Student: The target is a spore coat protein from Oscillospiraceae: MDDRSLMENMLMLEKGACDLFMHGSIEASSQDVKQAFNSSLTQALDMQSQIYSKMQAKGWYPSQEVEQTKINEVKMKFSQPQC

The starting design is a 94-residue minibinder: DKELKELEKEIKKQAKLLEKNIKAFEKVADDEDDKEIIKVLKNVLIILKHMAHIAHLLKNDKKKTPAFVKKTIKKAKKVIKNNKVTMKLVKKKI

Predicted complex (target, then binder):
């Protein structure tokens, strides 16, 4: 699915941007540079959260986490007596 | 400074290319999924513009250290690499 691959790659991009902006927010020497990183970080975190939420609504979870969640759901259904 | 100047130029180039791809995709977009993809692409464009602005500020920052600059460029190049992949995938939808 081309749409899923595109959204996954954009999510990776936004996470990389969060990493970059976090690094600058912490390590920049000048206060005005640090503030620019911090402002950009705030926006990138919001954008990353929006992408993540859209992918969850589509069922396009990161594959490893999705598989574990579904395994846990099956285990809970078969491990617990209904009555 | 030379590395930061080159980084700023590359980021601005990537932003221009992404904007062209967004406009081309908007012309053929036809459903809600395409509209949501366009929205996210426009957010990526904003990210690139922030990166270019920061590269500009860093060029003029007299307090910056070589270690900080090197680490910043490395992380920025990862974002640029992902943008190039993004544009390849967008072109498939055009």
């Amino acid at each position: 699915m081309d749409d899923r691959s595109l959204m996954e790659n954009m999510l990776m991009l936004e996470k990389g941007a969060c990493d970059l902006f976090m690094h600058g927010s912490i390590e920049a020497s000048s206060q005005d540079v640090k503030q620019a990183f911090n402002s950009s970080l705030t926006q990138a975190l919001d954008m990353q959260s929006q992408i993540y939420s859209k992918m969850q609504a589509k069922g396009w979870y990161p594959s490893q986490e999705v598989e574990q969640t579904k395994i846990n759901e099956v285990k809970m259904k078969f491990s617990q007596p209904q009555c | 400074d030379k590395e930061l100047k080159e980084l700023e130029k590359e980021i601005k180039k990537q932003a221009k290319l992404l904007e062209k791809n967004i406009k081309a995709f908007e012309k053929v977009a036809d459903d809600e999924d395409d509209k949501e993809i366009i929205k996210v692409l426009k957010n990526v464009l904003i990210i690139l513009k922030h990166m270019a602005h920061i590269a500009h500020l860093l060029k003029n920052d007299k307090k910056k250290t070589p270690a900080f600059v090197k680490k910043t460029i490395k992380k920025a190049k990862k974002v640029i690499k992902n943008n190039k992949v993004t544009m390849k995938l967008v072109k498939k939808k055009i």

How does it sit?

Tutor: Every structure and binding outcome here is computed, not measured. The binder's second helix, carrying positions 33 to 58, lies along a hydrophobic stretch that includes the target's M10, F21, F37 and M47. After a loop, its third helix, carrying positions 68 to 93, runs from the target's E27 back to D3.

Student: Binder I37 touches the target's D3 and L6, and binder F68 its H23, G24, E27, A28 and F37; binder L57 and N83 are peripheral. In which direction does I37L+L57I+F68Y+N83D push binding?

Tutor: Downward, in the prediction. Binder L37 keeps the old contacts, but Y68 and the unedited L58 both lose target F37. Poorer cover of that ring may be the cost.

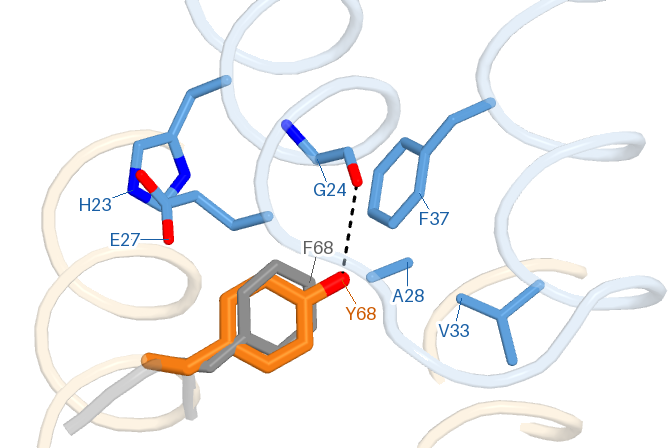
F68Y, with the old side chain gray, the new one orange and target residues, including H23, E27 and F37, blue. In every panel, a dashed line is a polar contact in that particular model; the text follows the consensus of the predictions, so the two can differ.

Student: Binder I47 nestles among target E14, A17, F21, A44 and M47, while binder T86 hydrogen-bonds to target N9. Tell me plainly whether I47L+T86H helps or harms binding.

Tutor: It harms predicted binding greatly. Leucine retains only target A44 and M47, and histidine loses the N9 bond. Either side chain may be the wrong shape for its site.

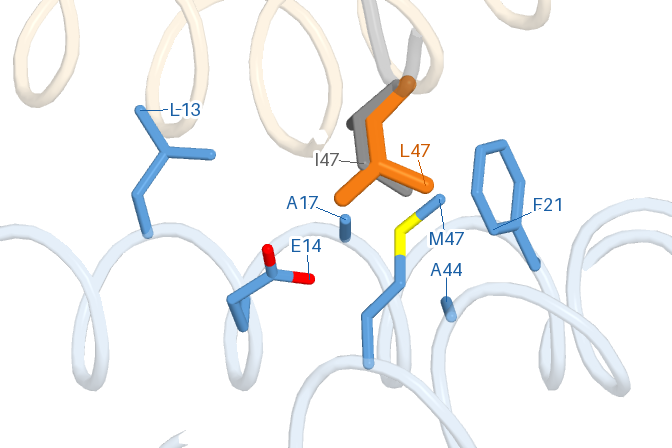
I47L amid target E14, A17, F21, A44 and M47.

Student: Binder V40 meets target M7, M10 and I51, binder N43 meets target M47, and binder L58 and F68 share target F37. Is V40R+N43R+L58I+F68Y expected to enhance or reduce affinity?

Tutor: It is expected to reduce it sharply. Binder R43 gains a hydrogen bond to target Q50, but R40 puts a charge among valine's hydrophobic partners, which is probably costly.

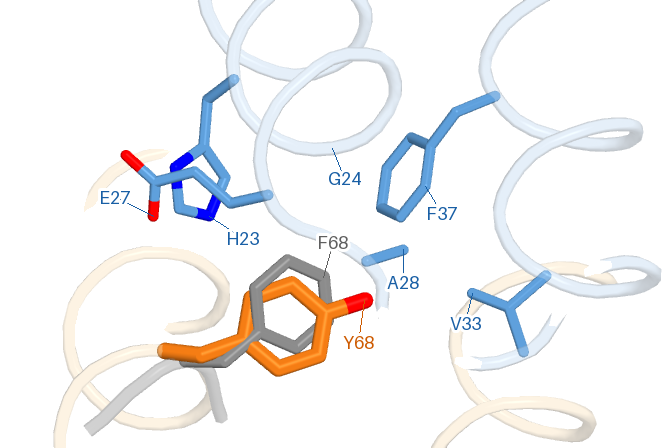
F68Y beside target H23, E27, A28 and F37.

Student: Binder D33 and E36 form salt bridges with target K58 and K54 respectively. Binder H50 hydrogen-bonds to target Q43, and binder L89 touches target S5 and L6. Does D33P+E36K+H50E+L89I favour or disfavour binding?

Tutor: It strongly disfavours modelled binding. Both bridges vanish, binder E50 bonds to target S40 instead, and isoleucine keeps leucine's contacts. Placing lysine opposite the target's lysines is a likely contributor.

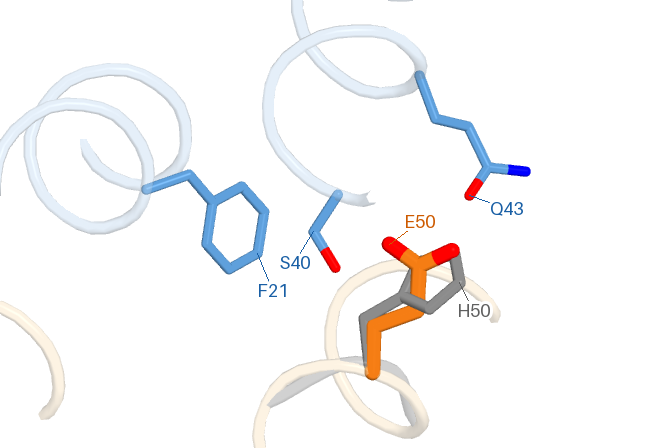
H50E near target F21, S40 and Q43.

Student: Binder L41 touches target M10, binder K75 pairs with target D19, and binder L89 and V90 cover target L6. Would L41A+K75R+L89D+V90L mature affinity?

Tutor: No, it erodes predicted affinity. Arginine preserves the salt bridge, but the other new residues largely let go of target M10 and L6. Lost hydrophobic packing seems the likelier cause.

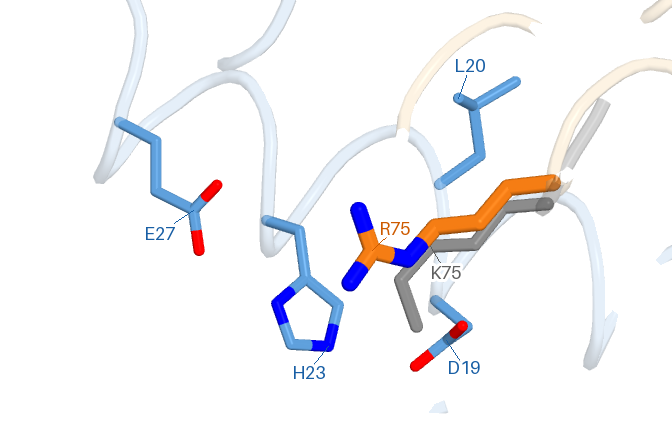
K75R alongside target D19, L20 and H23.

Student: In the loop, binder D61 hydrogen-bonds to target S30, and binder K75 has its bridge to target D19. Which way does D61S+K75Q push binding?

Tutor: Downward, as modelled. Serine only grazes target S30, and glutamine trades the salt bridge for a bond to D19's backbone. That suggests at least one of these polar anchors matters.

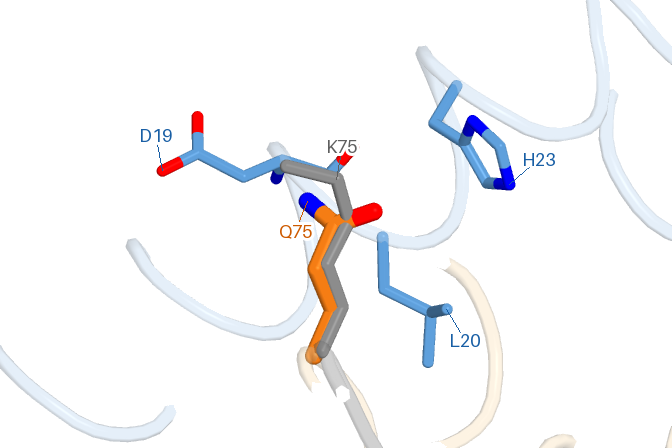
K75Q with target D19, L20 and H23.

Student: Binder N43 and L89 touch target M47 and L6 respectively; binder K71 and K93 pair with target E27 and D3. Does N43S+K71E+L89P+K93P help or harm?

Tutor: It harms computed binding severely. Serine finds a hydrogen bond to target E14, but both bridges go and neither proline holds a contact. Prolines probably disrupt the end of the third helix.

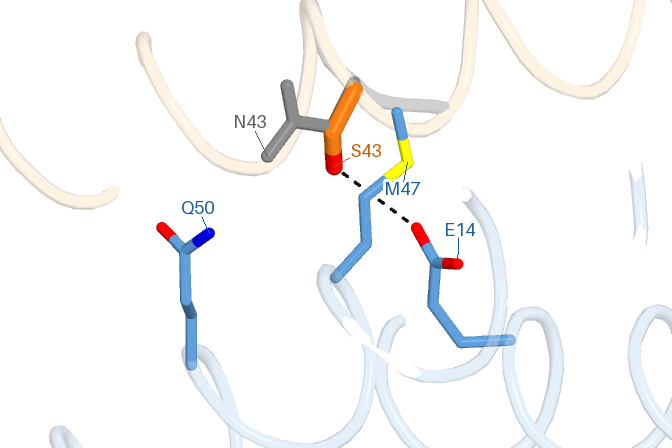
N43S near target E14, M47 and Q50.

Student: Binder I37, M51, F68 and N82 lie against target D3, F21, H23 and L13 respectively, among others. Should I37N+M51F+F68N+N82L enhance or reduce affinity?

Tutor: It is expected to reduce it. Leucine adds target M12, but binder N37 loses target D3, binder F51 loses target F21, and binder N68 keeps only target E27. The thinner packing plausibly explains it.

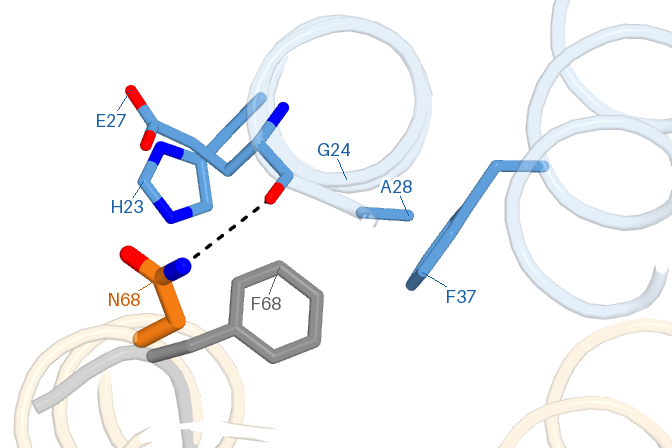
F68N facing target H23, G24, E27, A28 and F37.

Student: Binder D33 pairs with target K58 but lies near the like-charged target D3. Binder I54 touches target F21, A36 and F37. Comment on whether D33I+I54L favours binding.

Tutor: Predicted binding is about level, so the starting design remains the parent. Leucine keeps the same partners, and isoleucine rests against target D3. Relief from repulsion may offset the lost bridge.

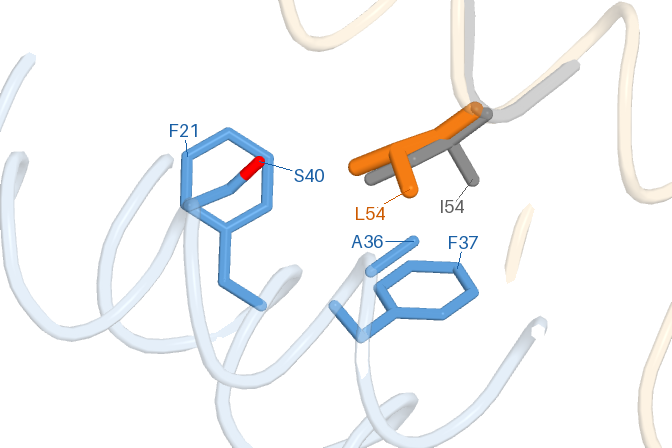
I54L among target F21, A36 and F37.

Student: Binder V44 touches target M10 and L13, binder K75 pairs with target D19, and binder V85 and L89 cover target N9, S5 and L6. Would V44L+K75R+V85N+L89N count as affinity-maturing?

Tutor: No, modelled affinity erodes. Leucine adds target E14 and arginine keeps its bridge, but the asparagines make little contact, and binder K71 loses its bridge to target E27. Those losses probably dominate.

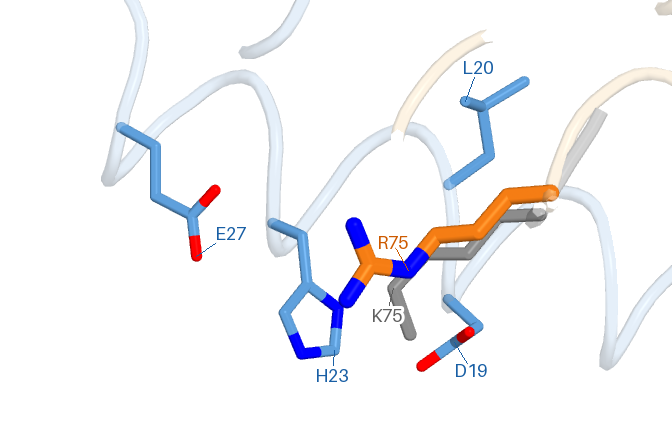
K75R near target D19, L20, H23 and E27.

Student: Binder H50 bonds to target Q43, and binder V79 sits against target L13 and G16. In which direction does H50Y+V79Y push binding?

Tutor: Downward, by prediction. Binder Y50 stays in contact without that hydrogen bond, and Y79 exchanges target G16 for A17. Packing is lost elsewhere too, so the bulky rings may disturb the fit.

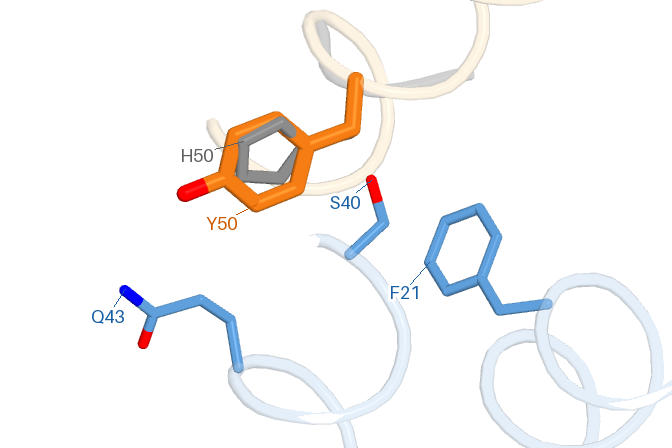
H50Y beside target F21, S40 and Q43.

Student: Binder D33 pairs with target K58. Binder L57 grazes target A36, binder L58 touches target V33 and F37, and binder K63 makes a backbone bond with target S29. Does D33Q+L57M+L58F+K63N help or harm?

Tutor: Neither, really, in the prediction. Glutamine hydrogen-bonds to target K58, methionine reaches target D32 and A36, and asparagine bonds to target S30. Phenylalanine loses target F37, perhaps cancelling any gains.

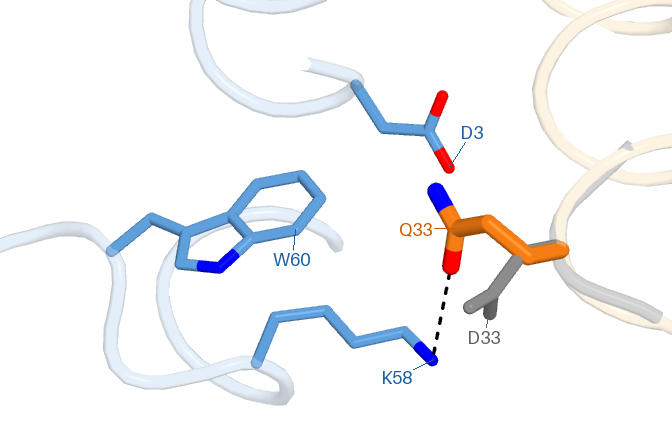
D33Q among target D3, K58 and W60.

Student: Binder E36 pairs with target K54, and binder I47 occupies the site around target E14 and F21. Is E36D+I47T expected to enhance or reduce affinity?

Tutor: It is expected to enhance it, and this variant becomes the parent. Aspartate bridges to both target K54 and K58. Threonine still touches target F21 and hydrogen-bonds to E14. Branched like isoleucine, it may preserve the fit while giving that acid a polar partner, though either edit could supply the gain.

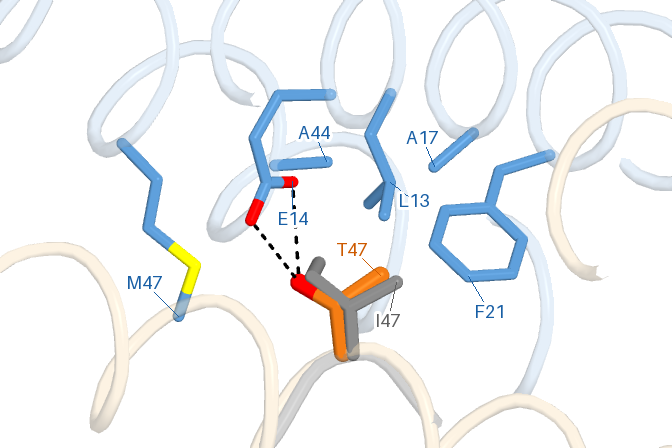
I47T amid target E14, A17, F21 and M47.

Student: Binder I37 and V90 touch target L6, binder V85 touches target N9, and binder K92 skims target D2. Does I37Y+V85H+V90W+K92R favour or disfavour binding?

Tutor: It disfavours predicted binding. Tyrosine bonds to target D3 and reaches M7 and W60 but leaves L6, while histidine and tryptophan add no partners. Binder D36 loses its bridge to target K58, possibly through crowding.

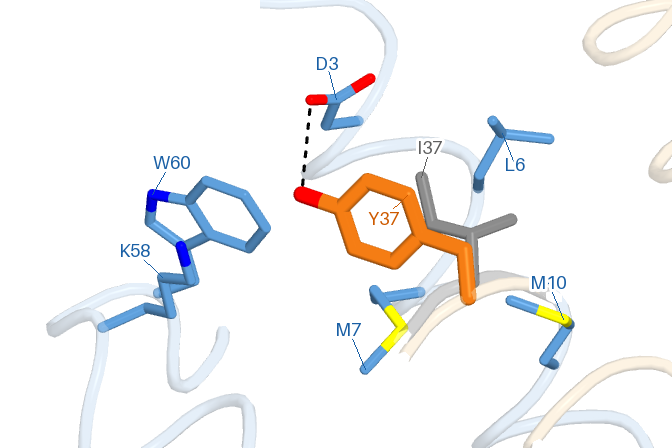
I37Y near target D3, L6, M7 and W60.

Student: Binder D33 still lies between target D3 and K58, and binder V40 meets target M7, M10 and I51. Binder N43 touches target M47, and binder T86 bonds to target N9. Would D33T+V40S+N43F+T86I mature affinity?

Tutor: Yes, it matures predicted affinity, and these edits join the parent. Threonine hydrogen-bonds to target K58 without repelling D3. Phenylalanine spans target M47, Q50 and I51, and isoleucine covers target L6, N9, M10 and L13, although serine gives up target M7. Broader hydrophobic packing and less repulsion probably help, but no edit can be credited alone.

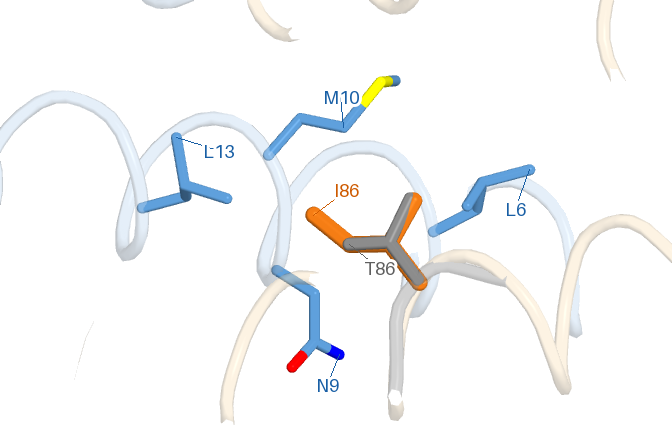
T86I against target L6, N9, M10 and L13.

Student: Binder T47 bonds to target E14, and binder F68 fills the patch that includes target H23 and F37. Which way does T47R+F68I push binding?

Tutor: Downward, as computed. Arginine forms a salt bridge with target E14, but isoleucine retains only target E27 and A28. Losing the ring, burying a long charged side chain, or both may outweigh that bridge.

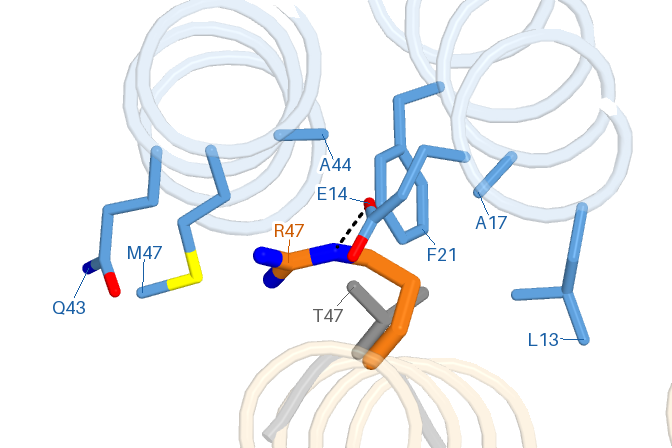
T47R among target L13, E14, A17, F21 and A44.

Student: Binder K71 pairs with target E27, and binder L89 touches target S5 and L6. Tell me plainly whether K71T+L89Q helps or harms.

Tutor: Neither, really; predicted binding is similar and the parent stays. Threonine loses the bridge, while glutamine keeps target L6 and hydrogen-bonds to S5 and N9, which may compensate.

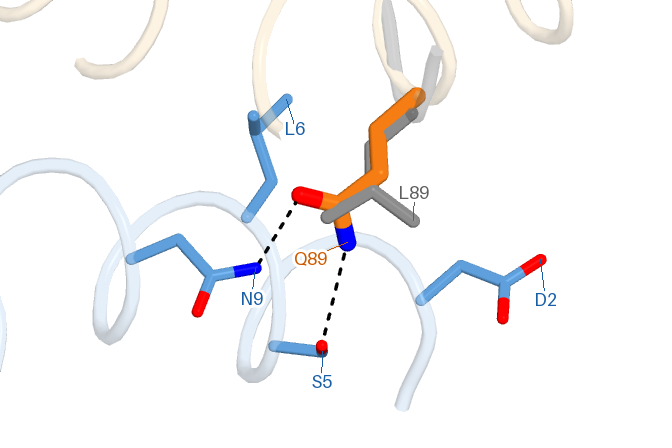
L89Q beside target S5, L6 and N9.

Student: In this parent, binder H50 rests against target S40 and Q43, and binder K71 against target H23 and E27. Is H50N+K71T expected to enhance or reduce affinity?

Tutor: It is expected to do neither. Asparagine hydrogen-bonds to target Q43, and threonine keeps target H23. Again, the bridge to target E27 appears dispensable.

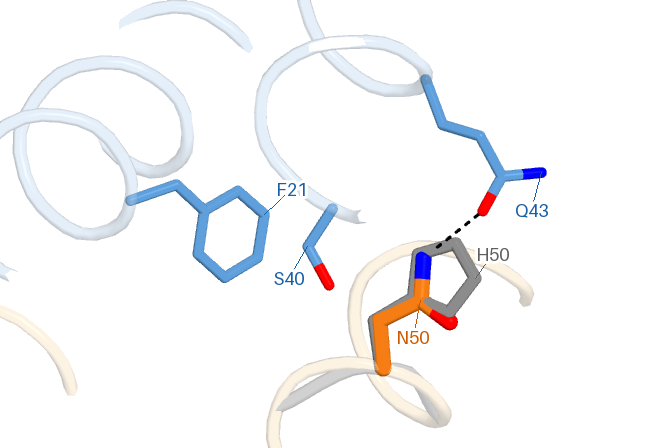
H50N near target F21, S40 and Q43.

Student: Which design is best overall?

Tutor: The one carrying D33T+E36D+V40S+N43F+I47T+T86I. It is predicted to bind better than the start, with a confidently modelled interface.

Its sequence is: DKELKELEKEIKKQAKLLEKNIKAFEKVADDETDKDIIKSLKFVLITLKHMAHIAHLLKNDKKKTPAFVKKTIKKAKKVIKNNKVIMKLVKKKI

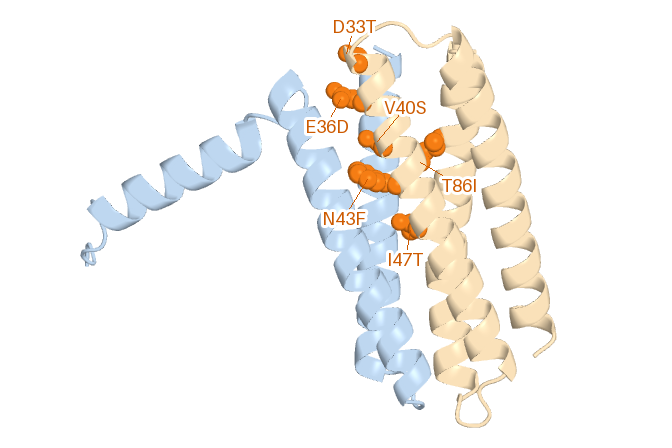
The whole final complex, with the target pale blue, the binder pale orange and side chains that differ from the start as orange spheres.

Student: What does this target want from a binder?

Tutor: Since edits come in groups, preferences at single positions are inferences. The predictions favour a hydrophobic face built from binder I37, L41, F43, V44, M51 and I54 on the second helix and F68, V79, I86 and V90 on the third.

They also favour well-placed polar partners: threonine at binder 47 for target E14, aspartate at binder 36 for target K54 and K58, and a neutral hydrogen-bonding residue at binder 33, beside target D3. Binder D61 and K75 look worth keeping for target S30 and D19. Binder 89 accepts leucine or glutamine, both of which reach target L6.

They argue against positive charge at binder 36 or 40, prolines in the third helix, replacing binder F68, and uncovering the target's L6 and M10.